# Mutating a nanobody against a PadR regulator

The target is a transcription regulator PadR N-terminal domain-containing protein from Halobacteriales.

Target sequence: MAATDQKGNRIKDIEPAVDDGELTRFQWTILYLLAREDGCSEYGLGIKRALEAYYGEEVNHGRLYPNLDQLVEMGYVEKEQLDKRTNLYQLTDEGKDLLRADAARCKRIADGLGGER

Starting nanobody, numbered sequentially along the chain: QVQLQESGGGLVQPGGSLRLSCAASGFDPDTFAMSWVRQAPGEGREWVSDILLETDYTFYADSVKGRFTIARDNVKNTLYLLMDSLKSDDTAVYYCARLVTSDDDGDYIYVEHWGQGTQVTVSS

Predicted starting complex, target first:
Amino acid sequence: MAATDQKGNRIKDIEPAVDDGELTRFQWTILYLLAREDGCSEYGLGIKRALEAYYGEEVNHGRLYPNLDQLVEMGYVEKEQLDKRTNLYQLTDEGKDLLRADAARCKRIADGLGGER
Amino acid sequence: QVQLQESGGGLVQPGGSLRLSCAASGFDPDTFAMSWVRQAPGEGREWVSDILLETDYTFYADSVKGRFTIARDNVKNTLYLLMDSLKSDDTAVYYCARLVTSDDDGDYIYVEHWGQGTQVTVSS
């Protein structure tokens, strides 16, 4: 192992299983919004409208679809083409597990806030 | 090139109904959806509803869900908004719009075409 810090430890030894920058806040929000839909699925336009309601502003510059494609590539969302310009997006089991893990982590943190030793 | 003409507005009492129409001249193969938006005096535009042209699947703003219905007639090339259980908060000028996509990078480009709109007034 050539790259070490310390920092003396190999940097690679302690890499998290999930990269801290793996999902942007925008991508997390997409997953949360999908989880609220029937069957955890929605058309791209429906996701766009949900994001715009959430942020209170237009989602523009094609920001949505590249991020949906990244979530598909990561395995958290799957895309089904229904016709020429209409795709349906759905959380995968991995996407649901990611959300469950995040919720459990947030609950542990919140429980610690109210605790005394 | 595509022109949109809204009509059917008017004065109605709370709880009343109206049907708005949007006549579209010409067809644009890049249009994938049509929409209704509204603007109350002194406020910004508020999205109301969409319809996908390929599937007729619909979306509604929470403020109108269950009360408004978007529909279209492919033969007449006309978009409708059926409004029931109208409230004073629904008072606005209503505009229709068409939604188009760009082939360049898959970006969405909204092309809103509207005339003077059609006034809906719900008297309290």

Every structure and outcome here is computed; none is measured.

## Trial 1: A33→I, F59→A, T101→W, D107→Q

Should these four mutations be avoided?

Prediction: As a set, yes; binding drops sharply.

In the starting binder, F59 in CDR2 rests against target Y43, L45 and G46, while the other three residues only graze the target. The variant cannot be placed reliably. Losing the aromatic ring may matter, but no mutation can be blamed alone. The starting design remains the current lead.

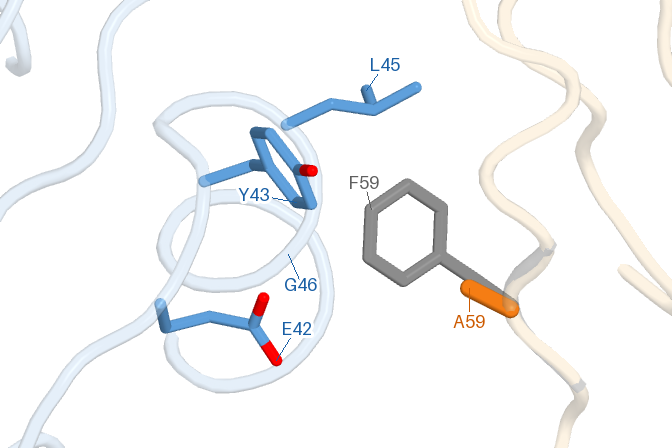
F59→A overlaid on the earlier pose near target Y43, L45 and G46, with the old side chain gray, the new one orange and target residues blue. Each close-up shows one of several predicted models, with close polar atoms joined by dashes; only those that persist from model to model count as bonds in the text.

## Trial 2: Y108→N, I109→Y

What would you expect from Y108→N with I109→Y?

Prediction: Stronger binding, probably.

The pair shifts a tyrosine one step along CDR3. Y109 takes over packing against target Y65, where I109 had no stable contact, and N108 now only brushes that ring. Elsewhere, target R85 gains a hydrogen bond to the binder's T31 backbone and a salt bridge to its E54. Both mutations are carried forward.

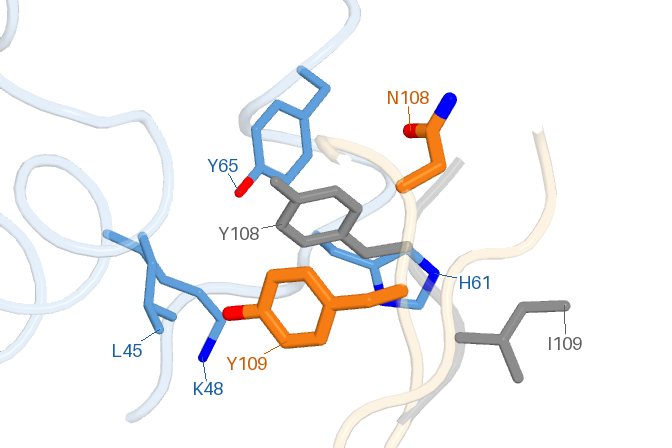
Y108→N and I109→Y near target L45, K48, H61 and Y65, with the old binder overlaid on the new pose.

## Trial 3: P29→D

Is binding gained or reduced with P29→D?

Prediction: Reduced.

This CDR1 position hydrogen-bonds to target R85 through its backbone with either residue, so the contacts do not explain the loss. The current lead keeps its proline.

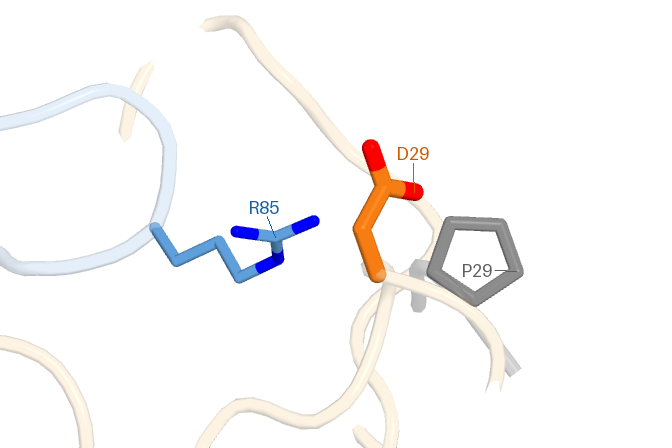
P29→D beside target R85.

## Trial 4: S35→D, E54→D, D104→E, Y110→N

How do these mutations alter recognition of the target?

Prediction: Recognition worsens greatly.

In the current lead, E54 in CDR2 pairs with target R85, and Y110 in CDR3 leans on target H61; the binder's S35 and D104 make only glancing contact. Shorter side chains at 54 and 110 might miss their partners, though no dependable pose confirms this. All four are dropped.

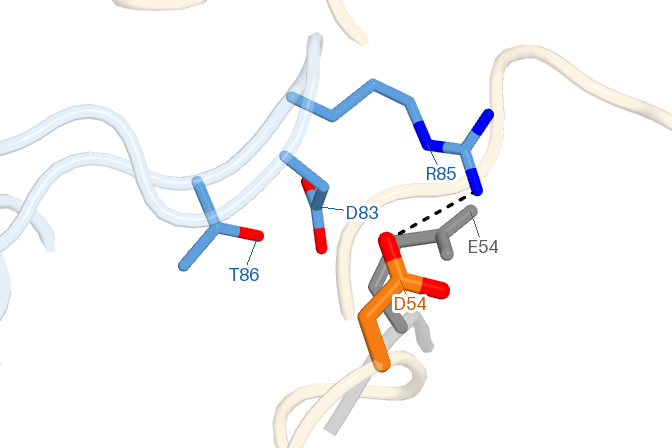
E54→D near target D83, R85 and T86.

## Trial 5: D105→H

Should D105→H be avoided?

Prediction: No, it boosts binding.

The CDR3 aspartate has no lasting contact, and histidine only skims target K84 and N87. The benefit may be indirect, because target R85 changes partners. It gives up its bonds to binder T31 and E54 for a salt bridge with D30 and a backbone-to-backbone hydrogen bond with D107. H105 joins the current lead.

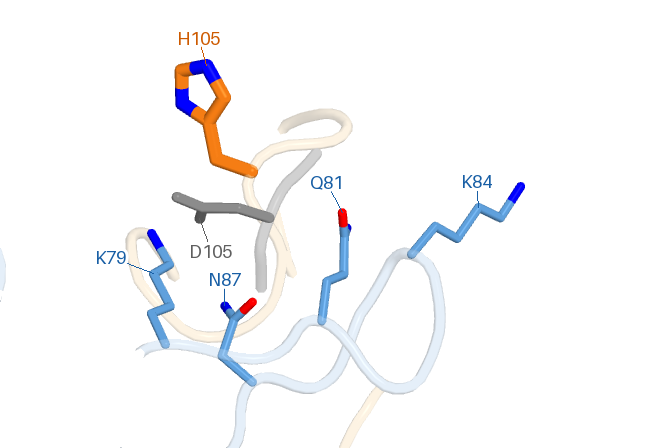
D105→H near target K79, Q81, K84 and N87.

## Trial 6: F32→A, E54→S, T55→N, V111→Y

What would you expect if these four were applied together?

Prediction: Expect stronger binding.

In CDR2, S54 removes a negative charge beside target D83 and hydrogen-bonds to target T86, while N55 turns a faint contact with target Y43 into a hydrogen bond. In CDR3, Y111 hydrogen-bonds to target R49, where valine had no regular partner. A32 in CDR1 still sits against target R85.

Some contacts disappear, including the salt bridge from binder D30. Less repulsion and better polar pairing plausibly outweigh that, but the credit belongs to the group. All four are kept.

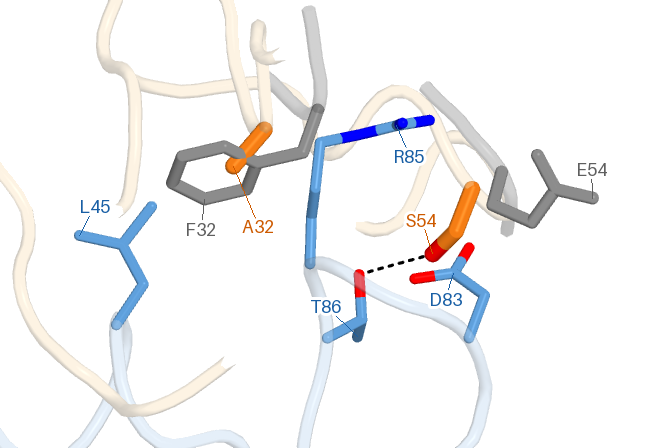
E54→S and F32→A with target L45, D83, R85 and T86.

## Trial 7: F59→I

Is binding gained or reduced with F59→I?

Prediction: Neither; it is about the same.

Isoleucine keeps the packing against target L45 and G46 and trades Y43 for R49, while binder Y57 gains a hydrogen bond to target E42. Hydrophobic bulk seems sufficient here, even without a ring. The current lead retains F59.

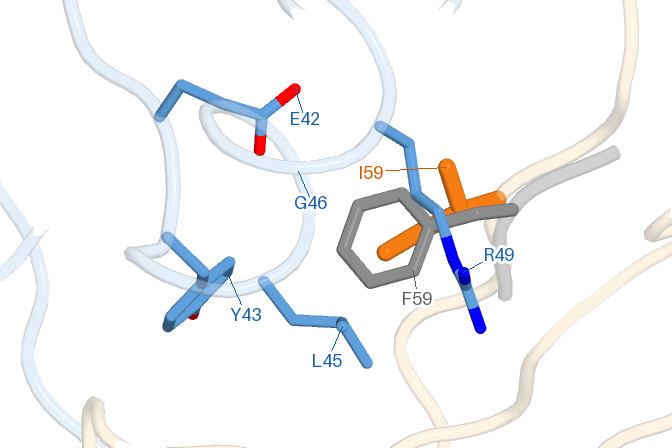
F59→I among target E42, Y43, L45, G46 and R49.

## Trial 8: A32→F

How does A32→F alter recognition?

Prediction: It becomes much worse.

A32 lies against target R85, and restoring phenylalanine leaves no convincing pose. Earlier designs accommodate F32, so the other mutations from trial 6 may have changed what fits here. A32 stays.

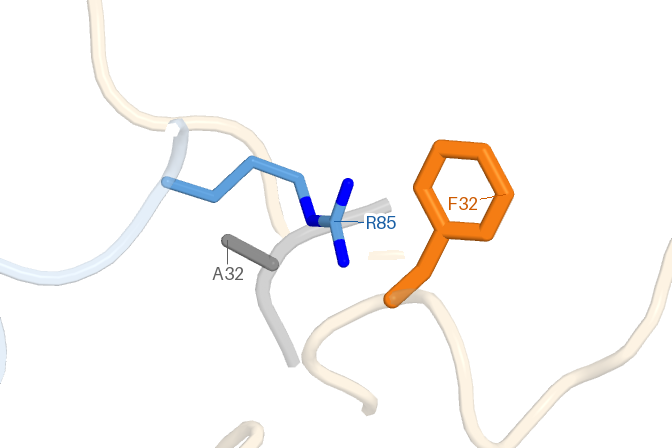
A32→F beside target R85, overlaid on the earlier pose.

## Trial 9: A33→R

Should A33→R be avoided?

Prediction: Yes, binding falls steeply.

This CDR1 alanine lightly touches target L45, and the arginine variant has no trustworthy placement. Space may be tight, which would also fit the result with isoleucine in trial 1, and a charge is a poor neighbour for leucine. The mutation is discarded.

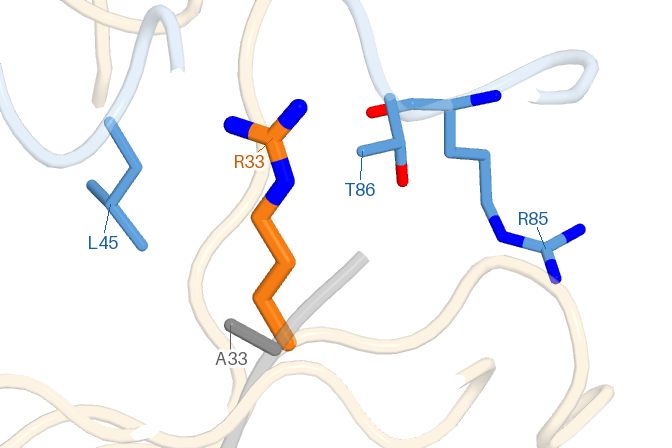
A33→R overlaid on the earlier pose near target L45, R85 and T86.

## Trial 10: Y109→R

What would you expect from Y109→R?

Prediction: Much weaker binding, likely.

In the current lead, Y109 nestles against target G44, L45 and K48 and hydrogen-bonds to the L45 backbone. Arginine would put a positive charge near that lysine. Repulsion is plausible, but remains an inference because the variant has no reliable pose. Y109 stays.

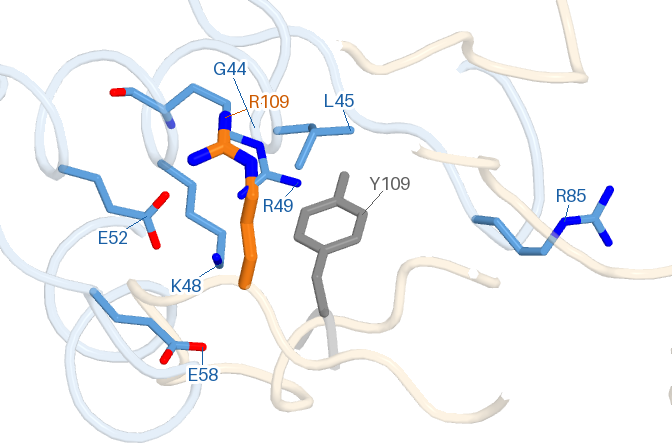
Y109→R overlaid on the earlier pose near target G44, L45, K48 and R49.

## Trial 11: S54→L, L99→F, G106→P, Y111→F

Is binding gained or reduced with this combination?

Prediction: Greatly reduced.

L54 lies against target L82, D83 and T86 but loses serine's hydrogen bond, and F111 loses tyrosine's bond to target R49. Also in CDR3, F99 preserves contact with target L45, while P106 finds no consistent partner. The missing hydroxyls are suspects, though neither is tested alone. The current lead is unchanged.

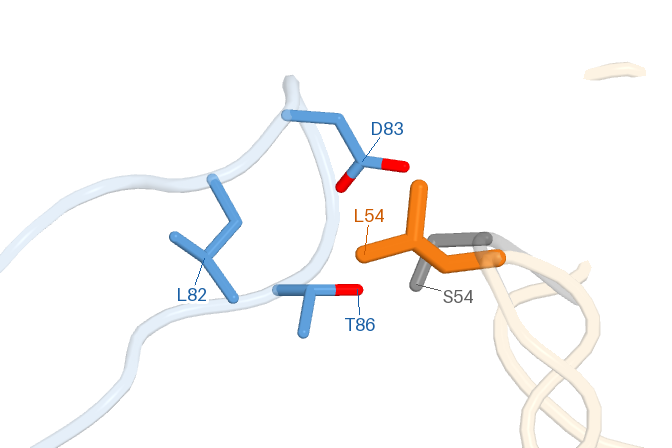
S54→L beside target L82, D83 and T86.

## Trial 12: Y57→I

How does Y57→I alter recognition?

Prediction: It is essentially unchanged.

Either side chain at this CDR2 position rests on target Y43, suggesting that nonpolar contact is enough. Elsewhere, binder D30 pairs with target R85 as binder T31 lets go, and binder H105 hydrogen-bonds to target Y65. The current lead keeps Y57.

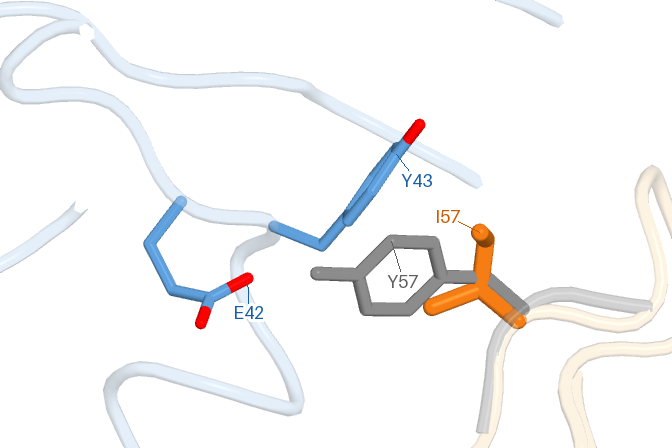
Y57→I beside target E42 and Y43.

## Trial 13: P29→E

Should P29→E be avoided?

Prediction: Not necessarily; it is roughly neutral.

The backbone hydrogen bond to target R85 gives way to packing against target K84. Since glutamate is tolerated, negative charge alone seems unlikely to explain aspartate's result in trial 3. P29 remains.

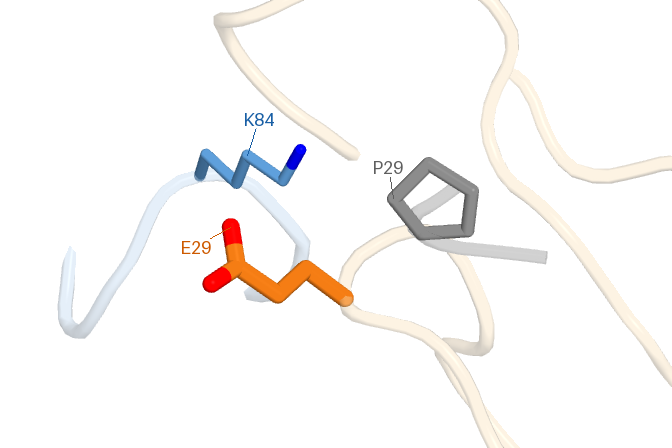
P29→E beside target K84.

## Trial 14: L52→Y, S54→N, N55→Y, Y111→D

What would you expect with these four mutations?

Prediction: Probably far weaker binding.

L52 in CDR2 covers target Y43 and L45, while binder S54, N55 and Y111 hydrogen-bond to target T86, Y43 and R49, respectively. The new tyrosines might crowd CDR2, but without a credible pose the cause stays open. None is carried forward.

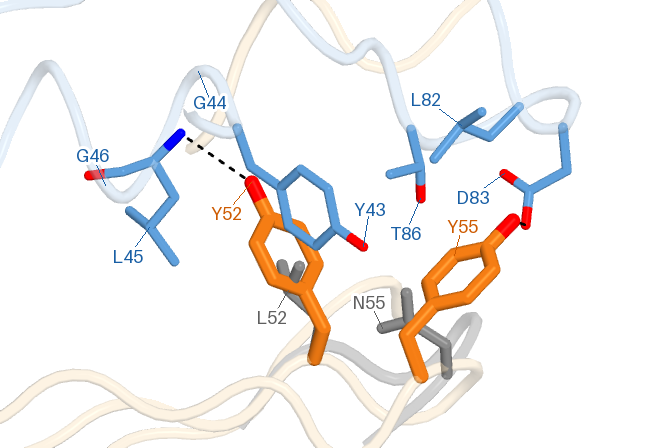
L52→Y and N55→Y near target Y43, L45, D83 and T86.

## Trial 15: P29→A, S54→F, D107→H, Y109→S

Is binding gained or reduced with this set?

Prediction: Neither; it hardly moves.

The four positions lose their respective hydrogen bonds to target R85, T86, Y89 and L45. F54 settles against target L82, D83 and T86, while the other new residues make only light contact. That packing may compensate, but the contacts do not readily explain such tolerance. The current lead stands.

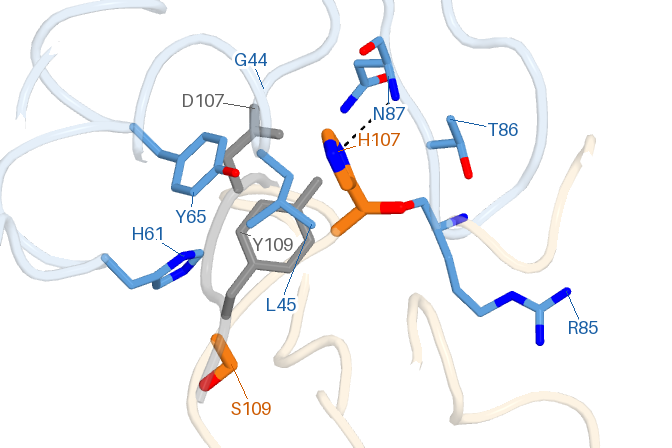
D107→H and Y109→S near target L45, H61, Y65 and N87, with the old binder overlaid on the new pose.

## Trial 16: G106→P

How does G106→P alone alter recognition?

Prediction: Recognition improves.

Glycine only grazes target N87, whereas proline fits against target K84, R85 and N87. Target R85 also gains a salt bridge with binder D30 and a bond to the T101 backbone, losing the one to T31. Proline adds surface and may stiffen CDR3 in a useful shape, a benefit apparently masked by its companions in trial 11. P106 is kept.

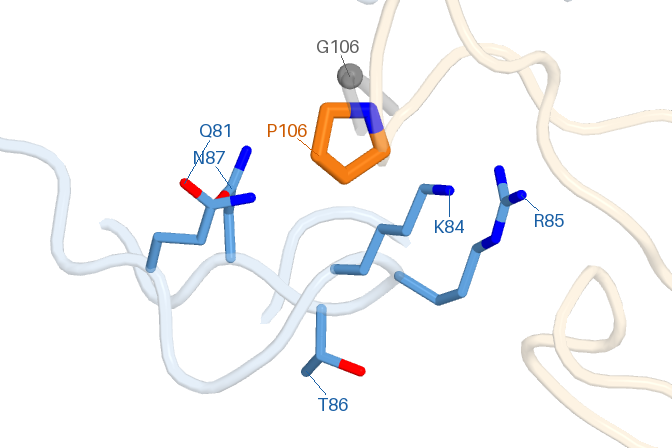
G106→P near target K84, R85 and N87.

## Trial 17: A32→E, D50→Y, D103→Y, N108→T

Should this combination be avoided?

Prediction: Yes, binding drops heavily.

The tyrosines remove salt bridges from D50 in CDR2 to target R49 and from D103 in CDR3 to target R85. Binder A32, near that same R85, and N108, against target Y65, also change. Lost charge pairing is a reasonable guess, but the pose is too uncertain to tell. The set is dropped.

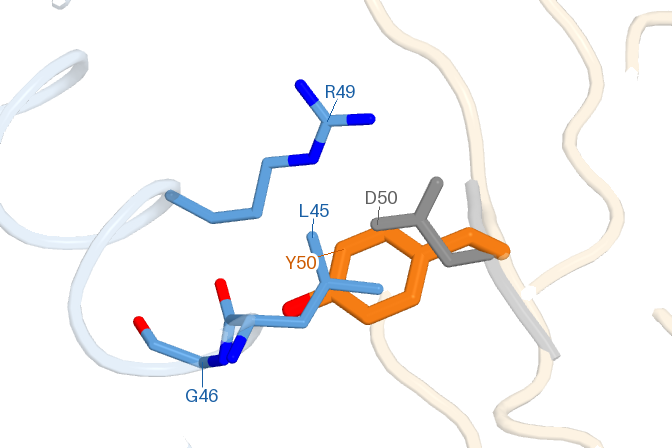
D50→Y overlaid on the earlier pose near target L45, G46 and R49.

## The final design

The best design comes from trial 16 and carries F32→A, E54→S, T55→N, D105→H, G106→P, Y108→N, I109→Y and V111→Y. It has a confidently modelled interface and is predicted to bind far better than the start.

Final sequence: QVQLQESGGGLVQPGGSLRLSCAASGFDPDTAAMSWVRQAPGEGREWVSDILLSNDYTFYADSVKGRFTIARDNVKNTLYLLMDSLKSDDTAVYYCARLVTSDDHPDNYYYEHWGQGTQVTVSS

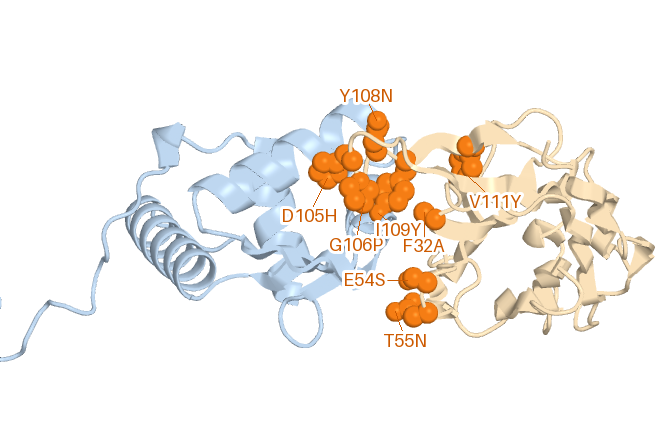
The final complex, with the target pale blue, the binder pale orange and side chains that differ from the start as orange spheres.

## What this target wants

The predictions favor hydrophobic cover over target Y43 and L45, supplied by binder L52, Y57, F59, L99 and Y109. Isoleucine serves about equally well at 57 or 59.

They also favor acidic and polar partners for the target's arginines. Target R49 meets binder D50 and Y111, with framework W47 alongside, while target R85 meets binder D30, T101, S102 and D103. Small polar residues at binder 54 and 55 supply further hydrogen bonds.

In CDR3, proline is preferred to glycine at 106. Around it, binder H105 hydrogen-bonds to target D69, binder D107 to target N87 and Y89, and binder N108 and Y110 rest on target Y65 and H61, respectively.

The predictions argue against aspartate at binder position 29, arginine at 33 or 109, and restoring phenylalanine at 32. Removing the acids at 50 and 103 also looks risky, although that evidence comes only from a combined change.